The target was an HTH asnC-type domain-containing protein.

Target sequence: MSSSRQLTPETLDGLDHALIAALSASPELTNKALASRLGVAESTCAYRRRRLRDAGTIGPPRLDLDHAQLGYSLQAVITVYMSSHSREAVDQFLDSMVTTAHVLQVVHLTGRADFMLTVAVRSAEELKNFVLDHITVHPAIRNTETHIVFDSRRGTWIPEAP

Starting minibinder: GELIRHFRFDHTKPNGESMRITADVFAFDDGSGGRLVLLLIEVFEFASGRRHRFDLVIPRRELDAFLRSFVRRVIALFERQSQ

Folding the sequences together gives this model.
């Protein structure tokens, strides 16, 4: 299901891209600080920022948590293979996993695996219990594979103006 | 890593449905003198064809306790699956 956006069909202009780049680097910037950096009126920044937000081009800022420092030093990737690919089974799995403790992300895939989850836990024992209690009990699941994450890095790419 | 143990456990329900747990255990050091094992575990349910694989790393001293706990939990869940 696609949704309509308020900002159409206009392409993002150079000021929009500059604002996106500045906010990507420093999401806490005030409209006053943005206006100063970009050489425009404060009201222009406020309007453009709101328009980008209303269109869904930019979202609310989120904290970038270091789960290991919060005690969850073990991350794992779990690939899941369903026995049924019904829309109901897929939607049920996604909805249940999104709100399940320890789950950082759930992704629905093409290819051999149907889903990939990332989780953060305190120990191998907790990982075992998570998989056994939340994944393997699901009747629509045929196969699972659980792998320990040794390292992960977040990419920093910001799309540029054409 | 060096293979130090292969484990195979079969379990059958009263109704005849069966499952198998296998584990290959590889020893290695974490570079600072800590002794670790890599556990490659597979749980297979013969009637349903369901299969669950785990690639886990734990301290070597915890191996026996972990495997006992793992096997016990898997069997309990398997016993509860069918009506």
């Amino acid at each position: 299901m696609s949704s309509s956006r308020q900002l159409t069909p206009e392409t993002l202009d150079g000021l929009d891209h500059a604002l996106i780049a500045a906010l990507s680097a420093s999401p806490e910037l005030t409209n006053k600080a943005l206006a100063s950096r970009l050489g425009v009126a404060e009201s222009t920044c406020a309007y453009r920022r709101r328009r980008l937000r209303d269109a869904g081009t930019i979202g609310p800022p989120r904290l970038d948590l270091d789960h290991a420092q919060l005690g969850y030093s073990l991350q794992a990737v779990i690939t899941v293979y369903m026995s049924s690919h019904s829309r109901e089974a897929v939607d049920q799995f996604l909805d249940s996993m999104v709100t399940t403790a320890h789950v950082l992300q759930v992704v629905h895939l093409t290819g051999r695996a149907d889903f990939m989850l990332t989780v953060a836990v305190r120990s191998a024992e907790e990982l075992k219990n998570f998989v056994l209690d939340h994944i393997t009990v699901h009747p629509a699941i045929r196969n699972t594979e659980t792998h320990i994450v040794f390292d992960s890095r977040r990419g920093t790419w910001i799309p540029e103006a054409p | 890593g060096e293979l130090i143990r292969h484990f195979r456990f079969d379990h059958t329900k009263p109704n005849g449905e069966s499952m198998r747990i296998t584990a290959d255990v590889f020893a290695f050091d974490d570079g600072s003198g800590g002794r670790l094992v890599l556990l490659l575990i597979e749980v297979f349910e013969f009637a349903s064809g369901r299969r669950h694989r785990f690639d886990l790393v734990i301290p070597r001293r915890e191996l026996d306790a972990f495997l006992r706990s793992f096997v016990r939990r898997v069997i309990a869940l398997f016993e509860r699956q069918s009506q």

All structures and binding effects described here were computed, and none was measured.

The first mutant carried R51→P, I58→Y, F66→D and R73→L, and its modelled interaction was much weaker than that of the starting binder, which remained the parent sequence. It could not be placed reliably on the target. Binder R51, in the fourth strand, had paired its backbone with target R142 and T144, and proline lacks the amide hydrogen used in such pairing. In the binder's helix, F66 had rested against target A124 and K128, while R73 had bonded to target N129 and D133. Disrupting any of these could have contributed.

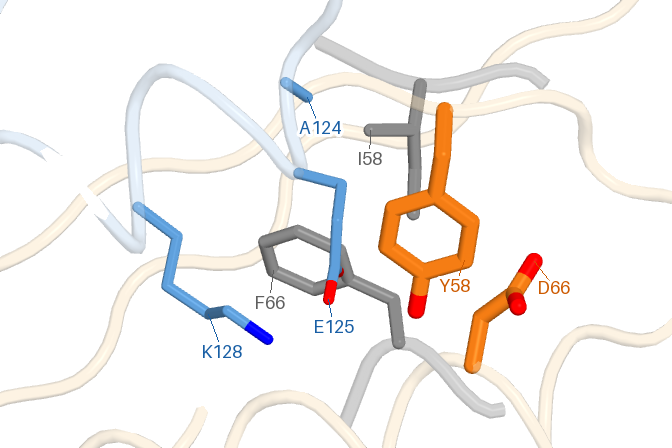
F66→D and I58→Y are overlaid on the parent's pose near target A124, E125 and K128, with old side chains gray, new ones orange and target residues blue. The close-ups each come from a single predicted structure, whose polar contacts are dashed; only those that persist from model to model count as bonds in the text.

With F54→W and R73→D, the modelled interaction became much stronger. On the binder's strand, F54 had touched only target V131, whereas the larger tryptophan also reached K128 and T146. On the helix, D73 gave up the arginine's bonds for a salt bridge with target K128, despite lying near the negative target E125. Fuller packing and the new charge pair were both plausible causes, and this mutant became the parent sequence.

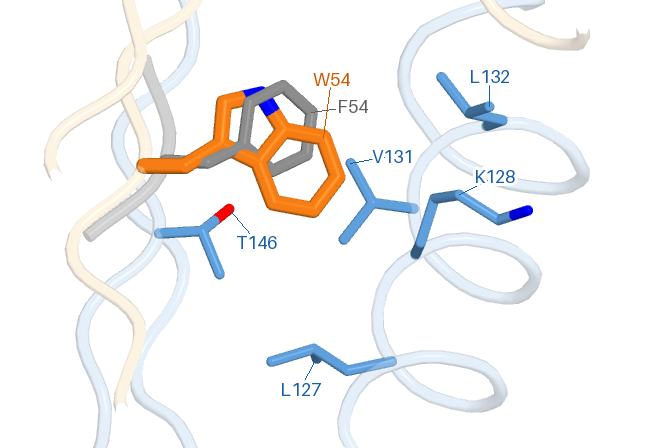
F54→W is shown with target L127, K128, V131, L132 and T146.

Combining R51→E, R53→M, L56→F and V74→M greatly weakened the modelled interaction and left the binding geometry uncertain. In the parent, strand residue R53 had formed a salt bridge with target E145, which methionine cannot do. Binder L56 and V74 had lain against target I148 and L132, respectively, and their bulkier replacements may have fitted less well.

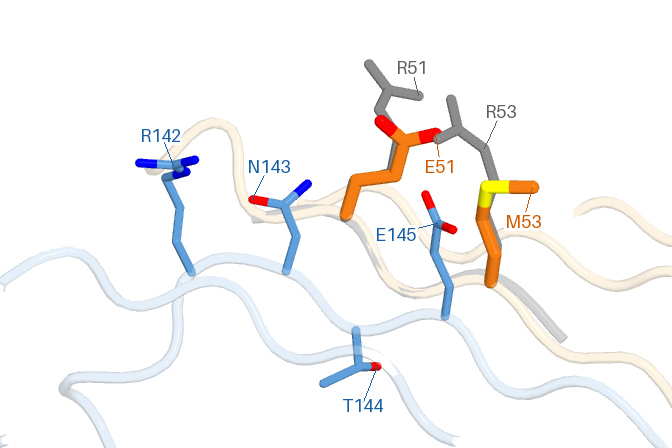
R53→M and R51→E appear beside target R142, N143, T144 and E145.

The next mutant, D55→I with D73→E, had a far weaker modelled interaction. No dependable complex emerged. Binder D55 had paired its backbone with target T146 and I148 and hydrogen-bonded to H147. Isoleucine removed the polar side chain there, while glutamate lengthened the one that met target K128, so either site could have suffered.

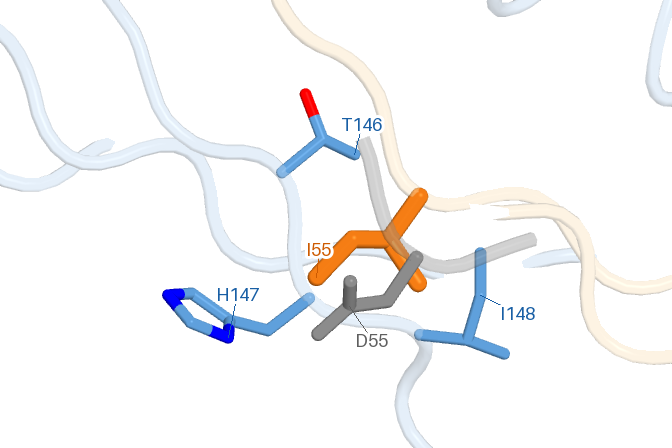
D55→I is drawn with target T146, H147 and I148.

The replacements R50→E, D55→L, L56→M and L77→N made the modelled interaction weaker. Binder E50 still touched target R142, and L55 kept the strand pairing but lacked the hydrogen bond to target H147. Binder M56 shifted from target I148 to A124 and L127. In the helix, N77 bonded to the backbone of target L132 but lost the leucine's contacts with T136 and V137. The new contacts apparently did not make up for the old.

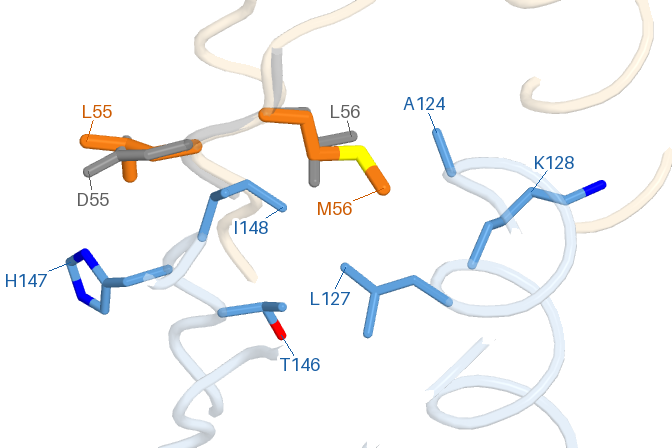
D55→L and L56→M are shown among target A124, L127, K128, T146, H147 and I148.

A mutant with A47→S, W54→Y, V74→T and Q81→R left the modelled interaction about the same, and the parent sequence was kept. Binder Y54 still met target V131 and T146, though not K128, suggesting that another large aromatic could serve. Binder T74 only grazed target L132, R81 lost the glutamine's bond to the backbone of target T136, and loop position 47 made no lasting contact. Elsewhere, binder R50 gained a bond to the backbone of target P139.

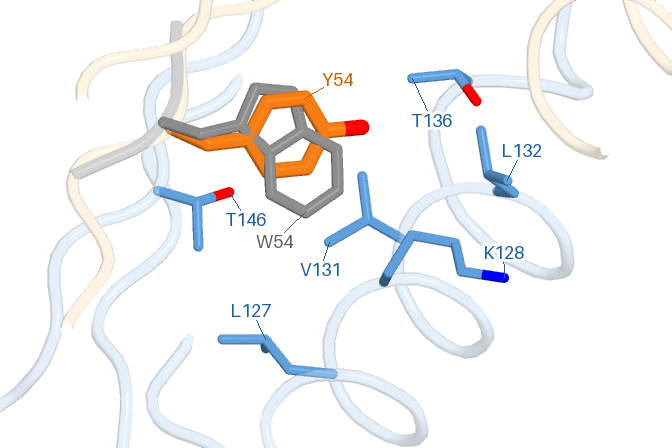
W54→Y appears with target L127, K128, V131, L132, T136 and T146.

After G49→Y, H52→N, D55→G and R72→W, the modelled interaction was much weaker, with no trustworthy placement of the binder. Binder H52 had leaned on target T136 and hydrogen-bonded to T144, contacts that the shorter asparagine might not reach. A flexible glycine at binder position 55 may also have loosened the paired strand.

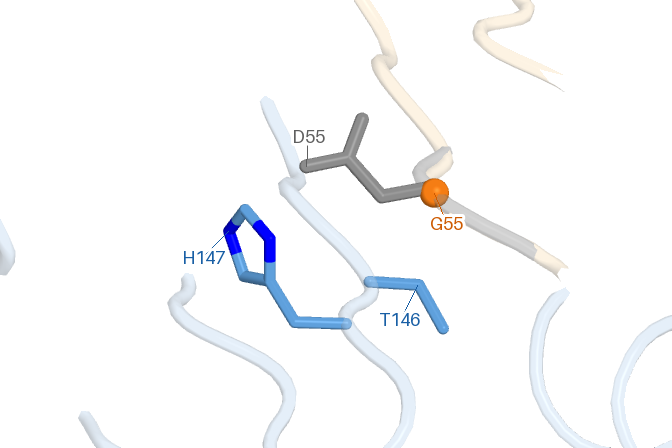
D55→G is shown next to target T146 and H147.

R50→W, R53→I, W54→E and F70→D together weakened the modelled interaction sharply. The mutant's position was unresolved, so only the old contacts offered clues. Binder W54 and F70 had both lain against target K128, whose side chain is largely hydrocarbon, and acidic residues probably substituted poorly for those rings. Isoleucine also could not keep binder R53's salt bridge with target E145.

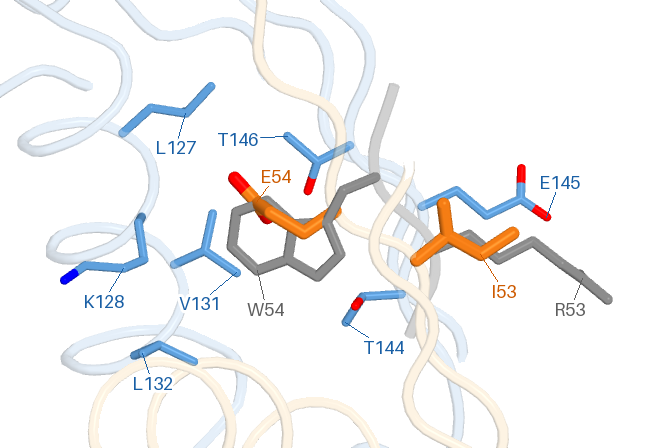
R53→I and W54→E are superimposed on the parent's pose, with target residues including K128, V131, E145 and T146.

Pairing H52→Y with D73→E gave a much weaker modelled interaction. Binder Y52 touched target T136 and T144 but lacked the histidine's hydrogen bond to T144. Binder E73 merely brushed target K128 and L132, and the salt bridge was gone. Either lost polar contact could have mattered.

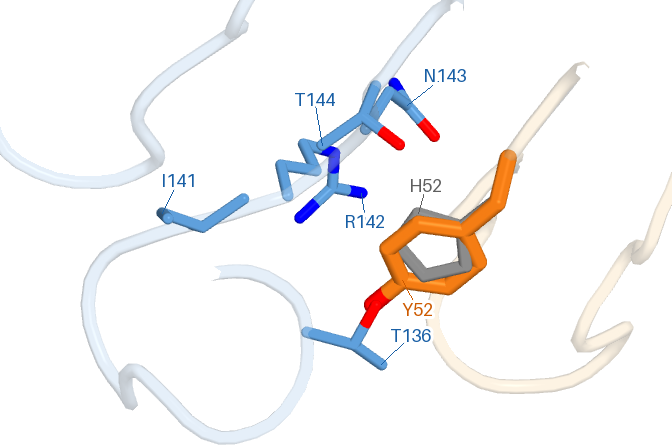
H52→Y is drawn with target T136, I141, R142, N143 and T144.

The modelled interaction of the mutant bearing R51→K, D55→A, L56→K and D73→Q was far weaker. Its contacts could not be assigned reliably. Lysine brought a charge where binder L56 had met the nonpolar target I148, and glutamine removed the charge that had paired with target K128. Both seemed likely costs, as did trimming the side chain beside target H147.

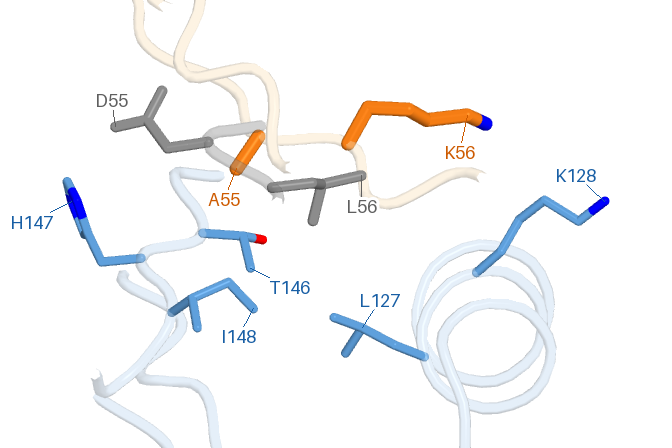
D55→A and L56→K appear near target L127, K128, T146, H147 and I148.

Another mutant combined L56→K, F66→Y, F70→W and R72→P, and the modelled interaction weakened greatly. No clear binding arrangement was predicted. Besides the charge introduced near target I148, proline could have distorted the binder's helix, and the enlarged rings at binder positions 66 and 70 might have crowded the surface around target K128.

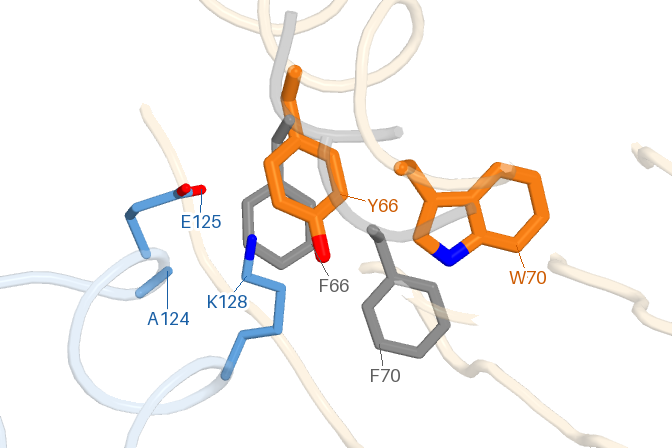
F66→Y and F70→W are laid over the parent's pose beside target A124, E125 and K128.

W54→E with D73→K also produced a much weaker modelled interaction, without a reliable bound structure. Glutamate removed the broad ring that had covered target K128, V131 and T146. Lysine put a positive charge where binder D73 had paired with target K128, plausibly turning attraction into repulsion.

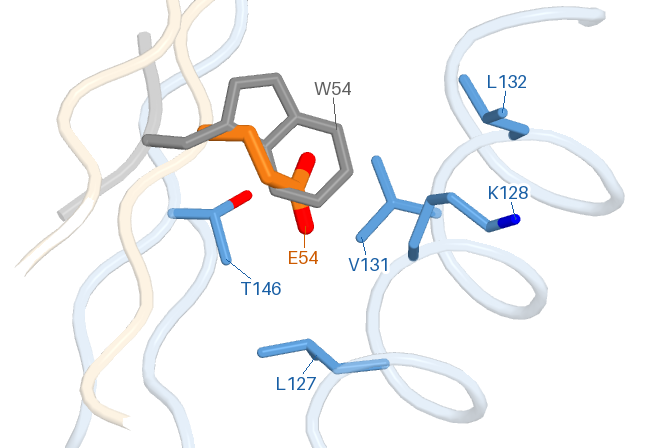
W54→E is overlaid on the parent's pose with target L127, K128, V131, L132 and T146.

With L56→Y, F66→H, S69→N and V74→I, the modelled interaction got far weaker, and the binder's placement was uncertain. Tyrosine may have been too bulky beside target I148, and histidine offered a more polar ring to target A124 and K128. The small binder S69 had hydrogen-bonded to target E125 and K128, a geometry that asparagine might not reproduce.

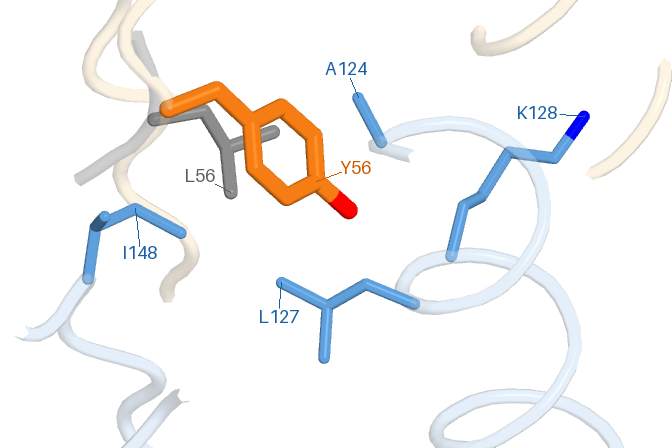
L56→Y is shown with target A124, L127, K128 and I148.

Lengthening two acidic side chains, D55→E and D73→E, made the modelled interaction much weaker. Binder E55 kept the backbone pairing but lost the hydrogen bond to target H147, and E73 this time retained the salt bridge with target K128. Binder Q81 also lost its bond to the backbone of target T136. These modest changes did not readily explain so large an effect.

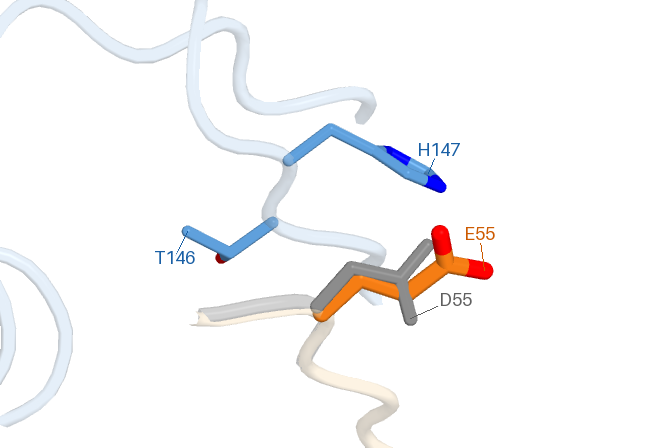
D55→E appears beside target T146 and H147.

The mutant with I4→L, L38→Q, V74→N and Q81→H had a stronger modelled interaction and became the parent sequence. Binder positions 4 and 38, in the first and third strands, made no persistent target contact before or after. Binder N74 lay against target L132 as valine had, while H81 lost the bond to the backbone of target T136.

Elsewhere, binder F28 now touched target F150, binder W54 reached target L127, and binder R50 bonded to the backbone of target P139. A small adjustment of the whole interface may have helped, though no single replacement could be credited. Binder D55 lost its hydrogen bond to target H147, suggesting that this bond was dispensable.

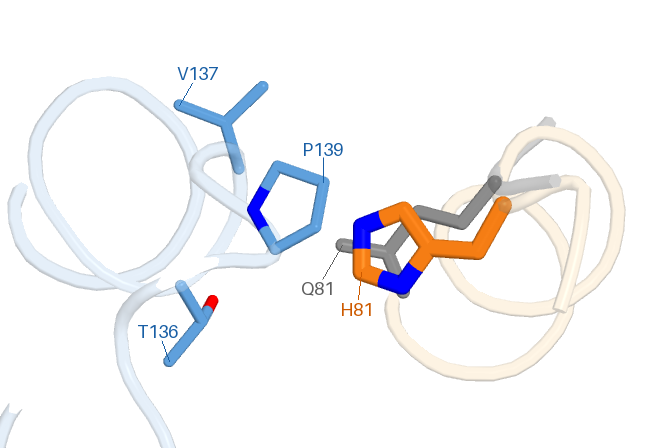
Q81→H is drawn with target T136, V137 and P139.

Adding L77→H and H81→Y left the modelled interaction essentially unchanged, and neither was carried forward. Binder H77 kept the leucine's contacts with target L132, T136 and V137 and added hydrogen bonds to T136 and the L132 backbone. Binder Y81 settled against target V137. These gains may have been offset, since binder R50 lost its bond to target P139 and binder F66 its contact with target K128.

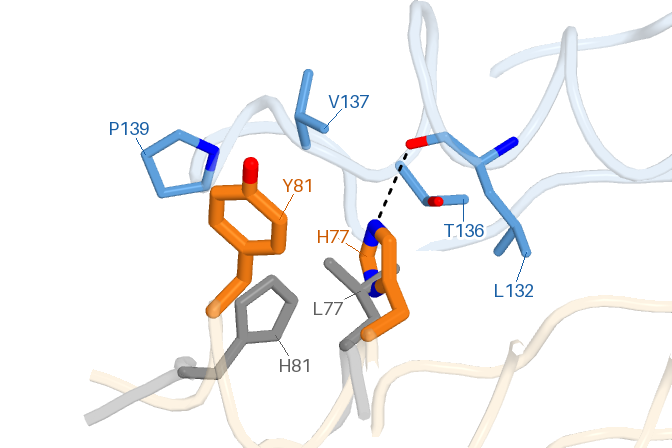
L77→H and H81→Y are shown with target L132, T136, V137 and P139.

The best design overall carried I4→L, L38→Q, F54→W, R73→D, V74→N and Q81→H. Its interface was confidently predicted, and its modelled interaction was much stronger than that of the starting binder.

Final sequence: GELLRHFRFDHTKPNGESMRITADVFAFDDGSGGRLVQLLIEVFEFASGRRHRWDLVIPRRELDAFLRSFVRDNIALFERHSQ

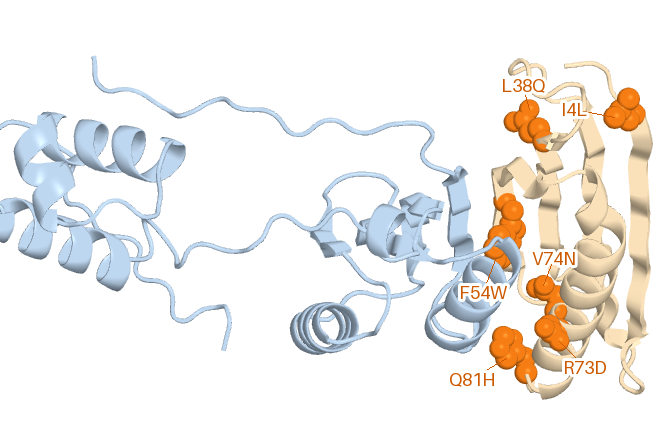
The final complex is shown with the target in pale blue, the binder in pale orange and the side chains that differ from the start as orange spheres.

The predictions favored a binder strand whose backbone paired, at positions 51, 53 and 55, with target R142, T144, T146 and I148. Along it, they favored histidine at 52 for target T144, aspartate at 55, leucine at 56 for target I148, and a large aromatic at 54 against target V131 and T146. On the binder's helix, the preferred set was F66, S69, F70 and D73 around target K128, offering packing, hydrogen bonding and an opposite charge, with leucine or histidine at 77 covering target L132, T136 and V137.

The predictions disfavored mutants with proline or glycine in the paired stretch of strand, proline in the helix, charges at binder positions 54, 56, 66 or 70, or replacements of D55 and D73, even by glutamate. Because every mutant carried more than one replacement, these preferences for individual positions remained inferences.